The target is a group 1 glycosyl transferase from Cyanophyceae, or possibly one domain of it. The site spans the edge of a β-sheet, a neighbouring helix and the surrounding loops. The starting binder is a 93-residue minibinder that meets it with helices and a short strand.

Target sequence: MKIAQVAPLWERVPPPSYGGIELVVSHLTDELVRRGHEVTLFASGDSQTLADLKAVYPLALRLDKYVQDYAGYETLELSQVYQHAAEFDIIHSHVGITAKQFINKLSKATFI

Starting binder: QYYSIHFYSAPPTFERKGKGKDDSEISEKIMRVLTALIYRKLFNKYSRKNGEPLSKEEFLELIKLFVEIYERLADGEDPEEILKEVEELYKKV

The two are predicted to dock like this:
Amino acid sequence: MKIAQVAPLWERVPPPSYGGIELVVSHLTDELVRRGHEVTLFASGDSQTLADLKAVYPLALRLDKYVQDYAGYETLELSQVYQHAAEFDIIHSHVGITAKQFINKLSKATFI
Amino acid sequence: QYYSIHFYSAPPTFERKGKGKDDSEISEKIMRVLTALIYRKLFNKYSRKNGEPLSKEEFLELIKLFVEIYERLADGEDPEEILKEVEELYKKV
């Protein structure tokens, strides 16, 4: 399958110590690759993955004290995902209500 | 700050190409229940009961189960039957 895994941008995947969602996303993503799936991980650019990494920001947002619009970066990430939606059989987003709002507001002709 | 909390508090989403809305909603619920199972077992110190921490081996087995459910859904297995199985697993926690 062609699978998009969409992570929050707060922490890298895998997290450096503790990071609930990012840890699950890390292991899920890598296991899907080991099973022979084509996986694209949307995460911060400092992430380490067996998947094809796509990042809208080079570092976890937690590391940059000058970044204040976290939701803006995650909206940009979701925009990138849905611009390429026809490439994926599954989109699994671990980003909250912004992902669902984005899907519901896109044209029905844009499918996923 | 309120905006940040509201944006990030919503549950994850799961979408399958070429499936109807009802099928996608059940598949999304399966993923939510399975994620909740993993989090409860992974972070069990919050519950203060039956306090065996999740071993690395148990965590990896749950991840493999997660991937198997991905593949079962893709192979056209009935999502309602899968949901029943995952809900039964969650109830044992």

All structures and outcomes here are computed predictions, untested by experiment. Each variant is compared with the baseline, the best design up to that point. Edits are always in the binder, and target residues are identified as such.

## Variant 1

The edits are Y8R, E15V, M31T and Y70K. Tyr8 has no steady contact, Glu15 hydrogen-bonds to target Tyr82 and pairs its backbone with target Ile91, and Met31 touches target His92. Tyr70, on helix 3, sits among target Ile3, Leu28, Leu32 and Ile90 and hydrogen-bonds to target Gln5 and His92.

All told, the variant is predicted to bind far more weakly. It has no reliable placement on the target. A charged lysine in a largely hydrophobic pocket is one plausible cause.

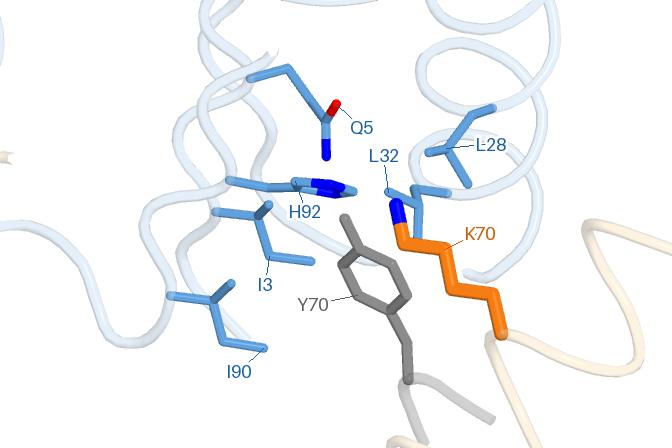
Y70K overlaid on the baseline pose near target Leu28, Leu32 and His92, with the old side chain gray, the new one orange and target residues blue. The close-ups each come from a single predicted structure, whose polar contacts are dashed; the text follows the consensus of the predictions, so the two can differ.

## Variant 2

This variant carries I38V, F43L and Y70M. Ile38 grazes target Val24, Phe43 rests on target Gly20, and Tyr70 fills its pocket.

The expectation is that these edits leave binding about unchanged, so the baseline stays. Val38 still grazes the target, Leu43 loses contact, and Met70 keeps only target Leu32. The binder shifts and gains contacts, including Ile63 with target Leu28, which may compensate. Tyrosine is apparently not indispensable at position 70.

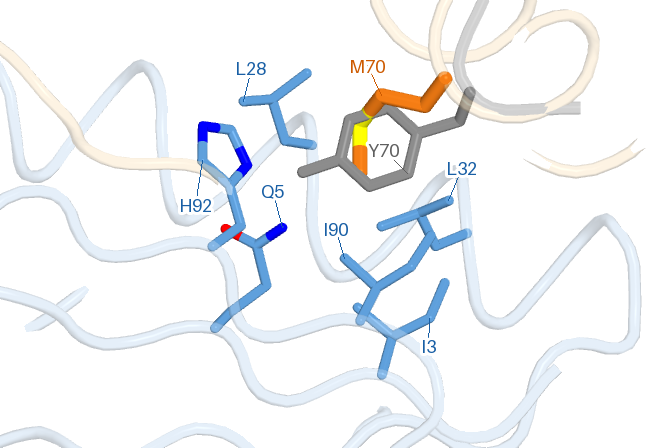
Y70M with target Ile3, Gln5, Leu28, Leu32, Ile90 and His92.

## Variant 3

The edits are F14Y, I63V, K64E and A74I. Phe14, on the strand, lies against target Ile90 and His92. On helix 3, Ile63 contacts target His27 and Glu31, Lys64 brushes that glutamate, and Ala74 touches target Met1.

Per the model, recognition of the target is probably much impaired. In a different pose, Tyr14 and Glu64 have no steady partners, Val63 meets target Leu28, and Ile74 adds target Ile90. The added hydroxyl at 14 may suit its hydrophobic neighbour poorly, and Glu64 may repel target Glu31.

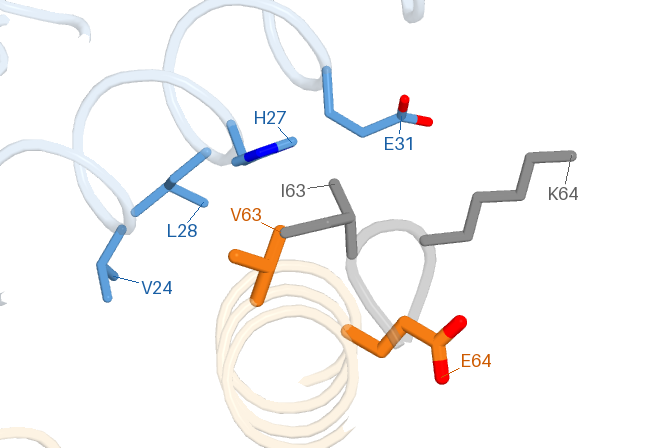
I63V and K64E with target Val24, His27, Leu28 and Glu31.

## Variant 4

This variant combines I5L, P11N, P12S and K64R. Ile5 has no steady contact, Pro11 skims target Val95, Pro12 skims target Ser93 and His94, and Lys64 brushes target Glu31.

Of the two, the variant is the better predicted binder, and it becomes the baseline with all four edits. Leu5, Ser12 and Arg64 behave like their predecessors. As the pose shifts, Asn11 and Phe7 settle on target Gly96 and Ile97, and Tyr8 reaches target Ile21. Removing two rigid prolines may let helix 1 fit more closely, though no edit is isolated.

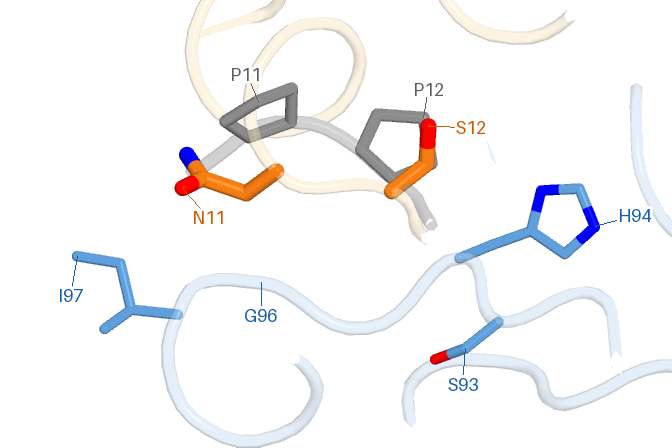
P11N and P12S with target Ser93, His94, Gly96 and Ile97.

## Variant 5

The edits are N11D, K17E and F59L. Asn11 contacts target Gly96 and Ile97. Lys17 hydrogen-bonds to the backbone of target Ala86 and Asp89, and Phe59 covers target Leu23, Val24 and His27.

Overall, the variant is predicted to bind more weakly. The pose differs, and Leu59 keeps its partners while Asp11 and Glu17 lose theirs. Reversing the charge beside target Asp89 is a plausible cost.

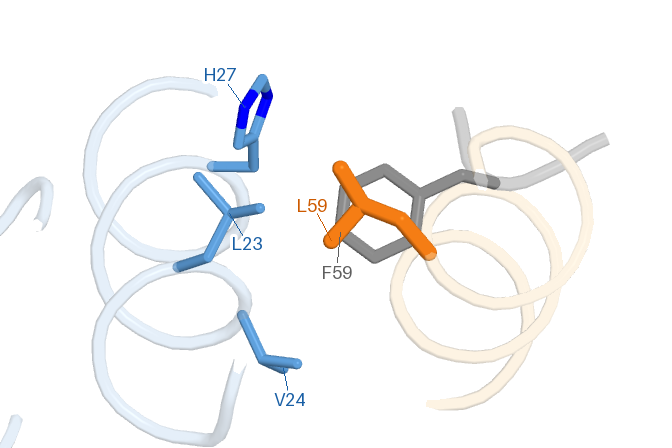
F59L with target Leu23, Val24 and His27.

## Variant 6

This variant has R16K, Y39F and I63L. Arg16 grazes target Asp89 and Ile90, and Ile63 contacts target His27 and Glu31. Tyr39, on helix 2, covers target Gly20, Ile21 and Val24 and hydrogen-bonds to the backbone of that isoleucine.

These edits are expected to weaken binding greatly. Lys16 rests on target Ile90, Leu63 trades target Glu31 for Leu28, and Phe7 disengages. Phe39 keeps the packing but lacks the hydroxyl, so the lost hydrogen bond may contribute.

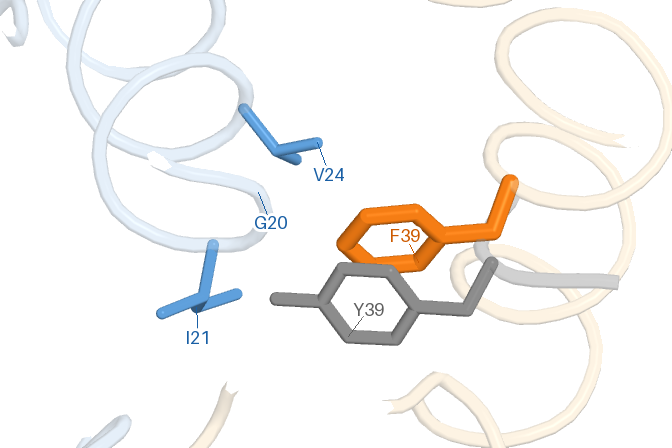
Y39F with target Gly20, Ile21 and Val24.

## Variant 7

The edits are T13S, F14L, L42V and L60I. Thr13 pairs its backbone with target Ser93 and touches target Ile103, and Phe14 lies on target Ile90 and His92. Leu42 and Leu60 graze target Tyr18 and His27, respectively.

Per the model, recognition probably suffers severely. The binder sits differently, and none of the new residues holds a steady contact. Serine favors a strand less than threonine, and leucine lacks the flat ring, so the pairing with the sheet may be destabilized.

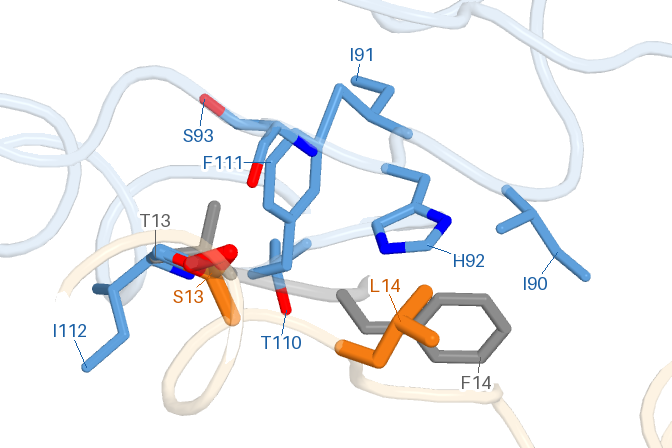
T13S and F14L with target Ile90 to Ser93 and Thr110 to Ile112.

## Variant 8

This variant carries S12A, R16H, Y70F and E71P. Ser12 skims target Ser93 and His94, Arg16 grazes target Asp89 and Ile90, and Tyr70 occupies its pocket. Glu71 forms a salt bridge with target Arg35 and a hydrogen bond with target His37.

Of the two, the baseline is by far the better predicted binder. The model cannot place the variant with confidence. Since a variant with methionine at 70 holds its ground, the missing hydroxyl is a weaker suspect than Pro71, which removes the salt bridge and may distort helix 3.

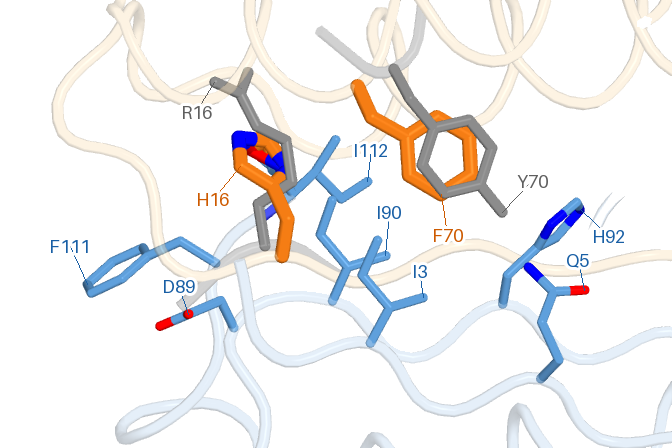
Y70F and R16H with target Ile3, Gln5, Asp89, Ile90 and His92.

## Variant 9

The edits are K17V, M31E, Y39H and F66V. Lys17 bonds to target Ala86 and Asp89, Met31 touches target His92, Tyr39 covers target Gly20, Ile21 and Val24, and Phe66 contacts target Leu28 and His92.

All told, predicted binding is weaker. The pose shifts, Val17, Glu31 and His39 of the binder all disengage, and Val66 keeps only target Leu28. Smaller or more polar side chains probably cover these surfaces less well.

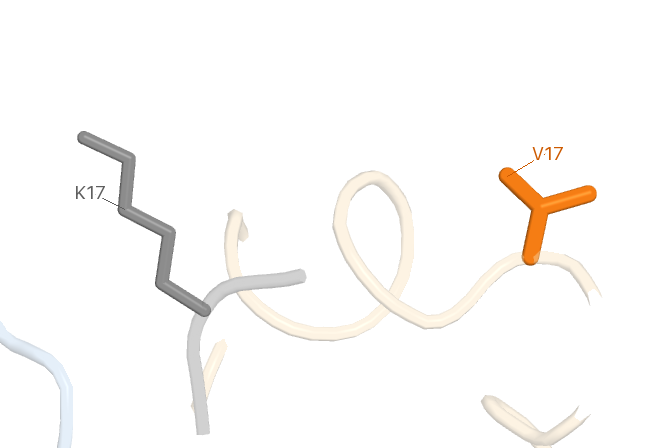
K17V, with the old binder overlaid on the new pose and no target residue near enough to draw.

## Variant 10

This variant combines F7P, N11D, F14A and Y39N. Phe7 and Asn11 share target Gly96 and Ile97, Phe14 lies on target Ile90 and His92, and Tyr39 covers target Gly20, Ile21 and Val24.

The edits are expected to weaken binding sharply. Only Asn39 retains any contact, grazing target Ile21. The binder shifts, and the hydrogen bonds from Thr13 to target Ser93 and Glu15 to target Tyr82 disappear. Losing three aromatic rings likely removes too much packing.

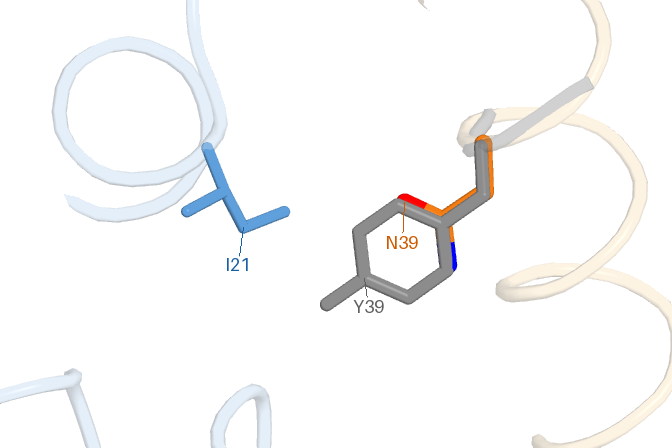
Y39N near target Ile21, with the old binder overlaid on the new pose.

## Variant 11

The edits are Y8I, T35L, F59L and F66N. Tyr8 contacts target Pro8 and Ile21, and Thr35 brushes the latter. Phe59 covers target Leu23, Val24 and His27, and Phe66 contacts target Leu28 and His92.

Per the model, recognition is probably impaired. In a different pose, Ile8 meets target Ser93, Leu35 has no steady partner, Leu59 trades target His27 for Tyr18, and Asn66 keeps only target Leu28. Polar asparagine is probably a poor match for that leucine.

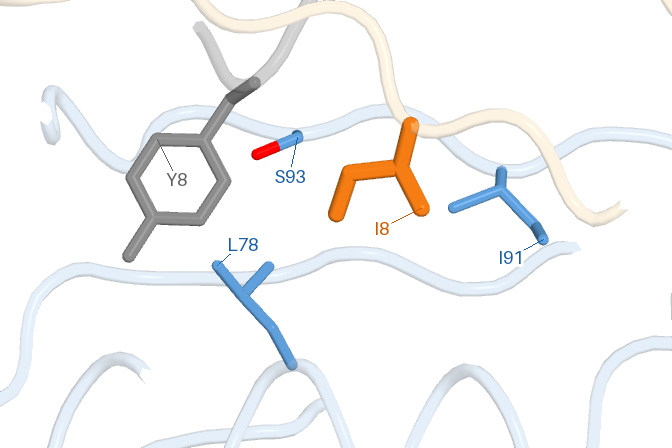
Y8I near target Leu78, Ile91 and Ser93, with the old binder overlaid on the new pose.

## Variant 12

This variant has N11D, F14A, E15V and V67A. Asn11 contacts target Gly96 and Ile97, Phe14 lies on target Ile90 and His92, and Glu15 bonds to target Tyr82 and Ile91. Val67 touches target Glu31, Leu32 and Arg35.

Of the two, the baseline is the better predicted binder. Asp11 only grazes target Gly96, and Ala67 keeps just target Arg35. The strand changes partners, with Ala14 brushing target Phe111 and Ile112 and Val15 pairing with the Phe111 backbone. The original side chains may help hold it in register.

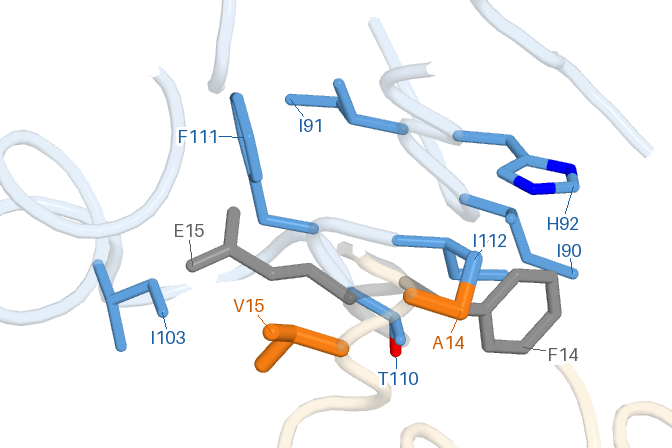
E15V and F14A with target Ile90 to His92 and Thr110 to Ile112.

## Variant 13

The edits are N11F, K17M, F59Q and R64F. Asn11 contacts target Gly96 and Ile97, Lys17 bonds to target Ala86 and Asp89, Phe59 covers target Leu23, Val24 and His27, and Arg64 brushes target Glu31.

Overall, the variant is predicted to bind far more weakly. The pose shifts and Phe11 disengages. Met17 and Phe64 merely graze target Ala85 and Arg35, respectively, while Gln59 meets target Tyr18 and Leu23. Tyr39 also loses its hydrogen bond. Removing two positive charges near acidic target residues may contribute.

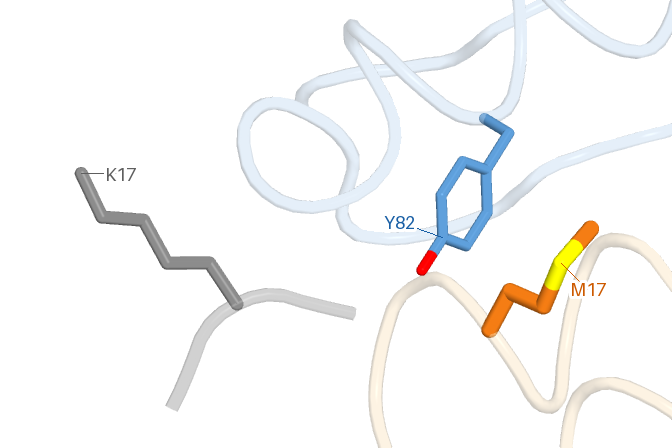
K17M near target Tyr82, with the old binder overlaid on the new pose.

## Variant 14

This variant carries H6P, T13K and V67A. His6 has no steady contact, Thr13 pairs with target Ser93 and touches target Ile103, and Val67 touches target Glu31, Leu32 and Arg35.

These edits are expected to strengthen binding, and all three enter the baseline. Pro6 makes no steady contact, Lys13 keeps the backbone pairing, and Ala67 keeps all three partners. Arg64 gains a backbone hydrogen bond with target Arg35, and Arg32 no longer sits near the like-charged target Lys100, although Phe7 disengages. The new bond and reduced repulsion may explain the gain. V67A also occurs in the weaker variant 12, so it cannot take sole credit.

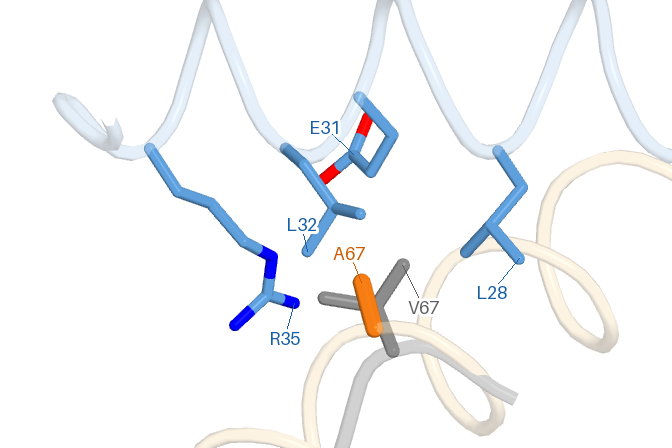
V67A with target Leu28, Glu31, Leu32 and Arg35.

## Variant 15

The edits are Y8R, M31I, F43L and F59W. Tyr8 now rests on target Pro8, His94 and Val95, and Met31 on target His92. Phe43 has no steady contact, and Phe59 covers target Leu23 and His27.

Per the model, recognition is probably much impaired. No dependable pose emerges, as in variant 1, which also introduces Arg8 and replaces Met31. Either position could be responsible, as could the bulk of Trp59.

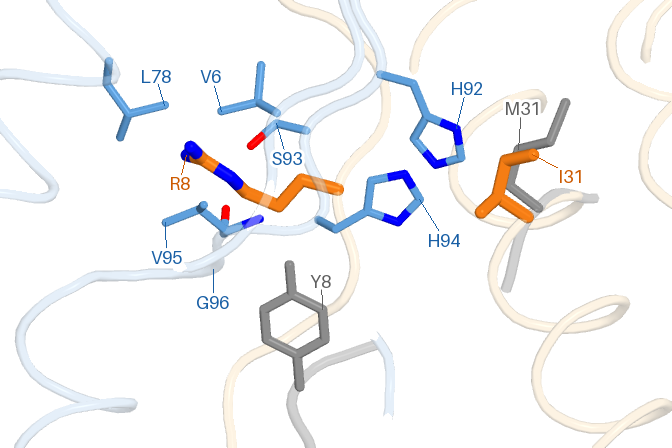
Y8R and M31I overlaid on the baseline pose near target His92 to Gly96.

## Variant 16

This variant combines Q1E, Y2R and Y8I. Gln1 and Tyr2 have no steady contacts, while Tyr8 rests on target Pro8, His94 and Val95.

Of the two, the baseline is the better predicted binder. Glu1 and Arg2 remain unengaged, and Ile8 touches only target Ile21. Position 8 is the only edited one at the interface, so losing its ring is the likeliest cause.

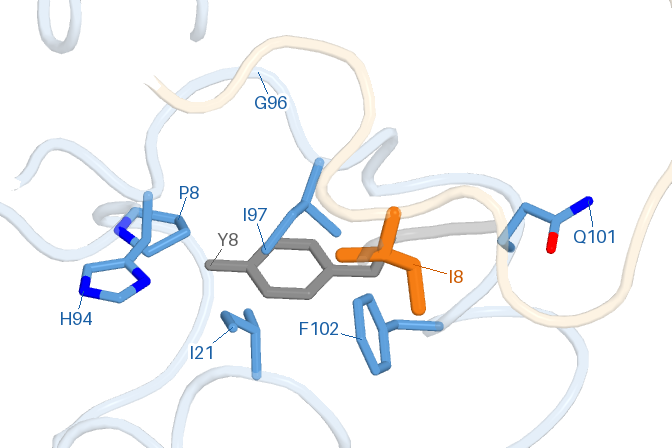
Y8I with target Pro8, Ile21, His94, Gly96 and Ile97.

## Final design

The best design is variant 14, which carries I5L, H6P, P11N, P12S, T13K, K64R and V67A. It is predicted to bind better than the start, and its interface is modelled with confidence.

Final binder: QYYSLPFYSANSKFERKGKGKDDSEISEKIMRVLTALIYRKLFNKYSRKNGEPLSKEEFLELIRLFAEIYERLADGEDPEEILKEVEELYKKV

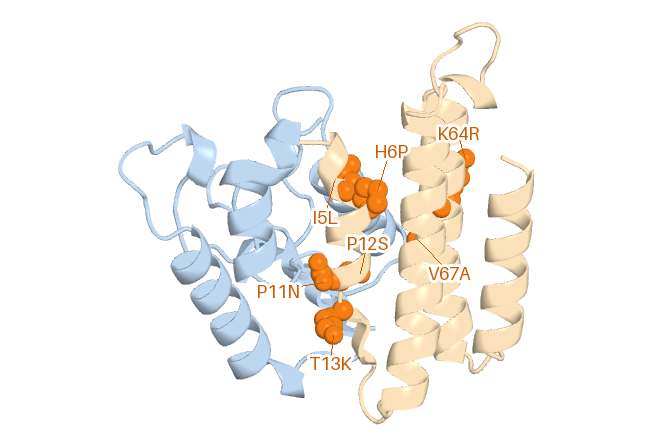
The final complex, with the target pale blue, the binder pale orange and side chains that differ from the start as orange spheres.

## What the target wants

Because the edits come in groups, preferences at single positions are inferences. The predictions favor a binder that extends the target's sheet, with backbone bonds from positions 13, 15 and 17 to target Ser93, Ile91 and Asp89. Position 13 accepts threonine or lysine. Phe14 for packing, Glu15 for target Tyr82 and Lys17 beside target Asp89 are best retained.

Around the strand, the predictions favor aromatic and hydrophobic side chains: Tyr8 on the target's His94 loop, Met31 and Phe66 on target His92, Tyr39 with its hydroxyl at target Ile21, and Phe59 and Ile63 along the target helix. Position 70 takes tyrosine or, in one variant, methionine, and alanine suffices at 67. Arg64 and Glu71 make polar contacts with target Arg35, and Asn11 with Ser12 appears preferable to the original prolines.

Changes to avoid, going by the predictions, are arginine or isoleucine at 8, aspartate or phenylalanine at 11, loss of the positive charge at 17, lysine at 70, proline at 71, and replacement of the rings at 14, 39, 59 or 66.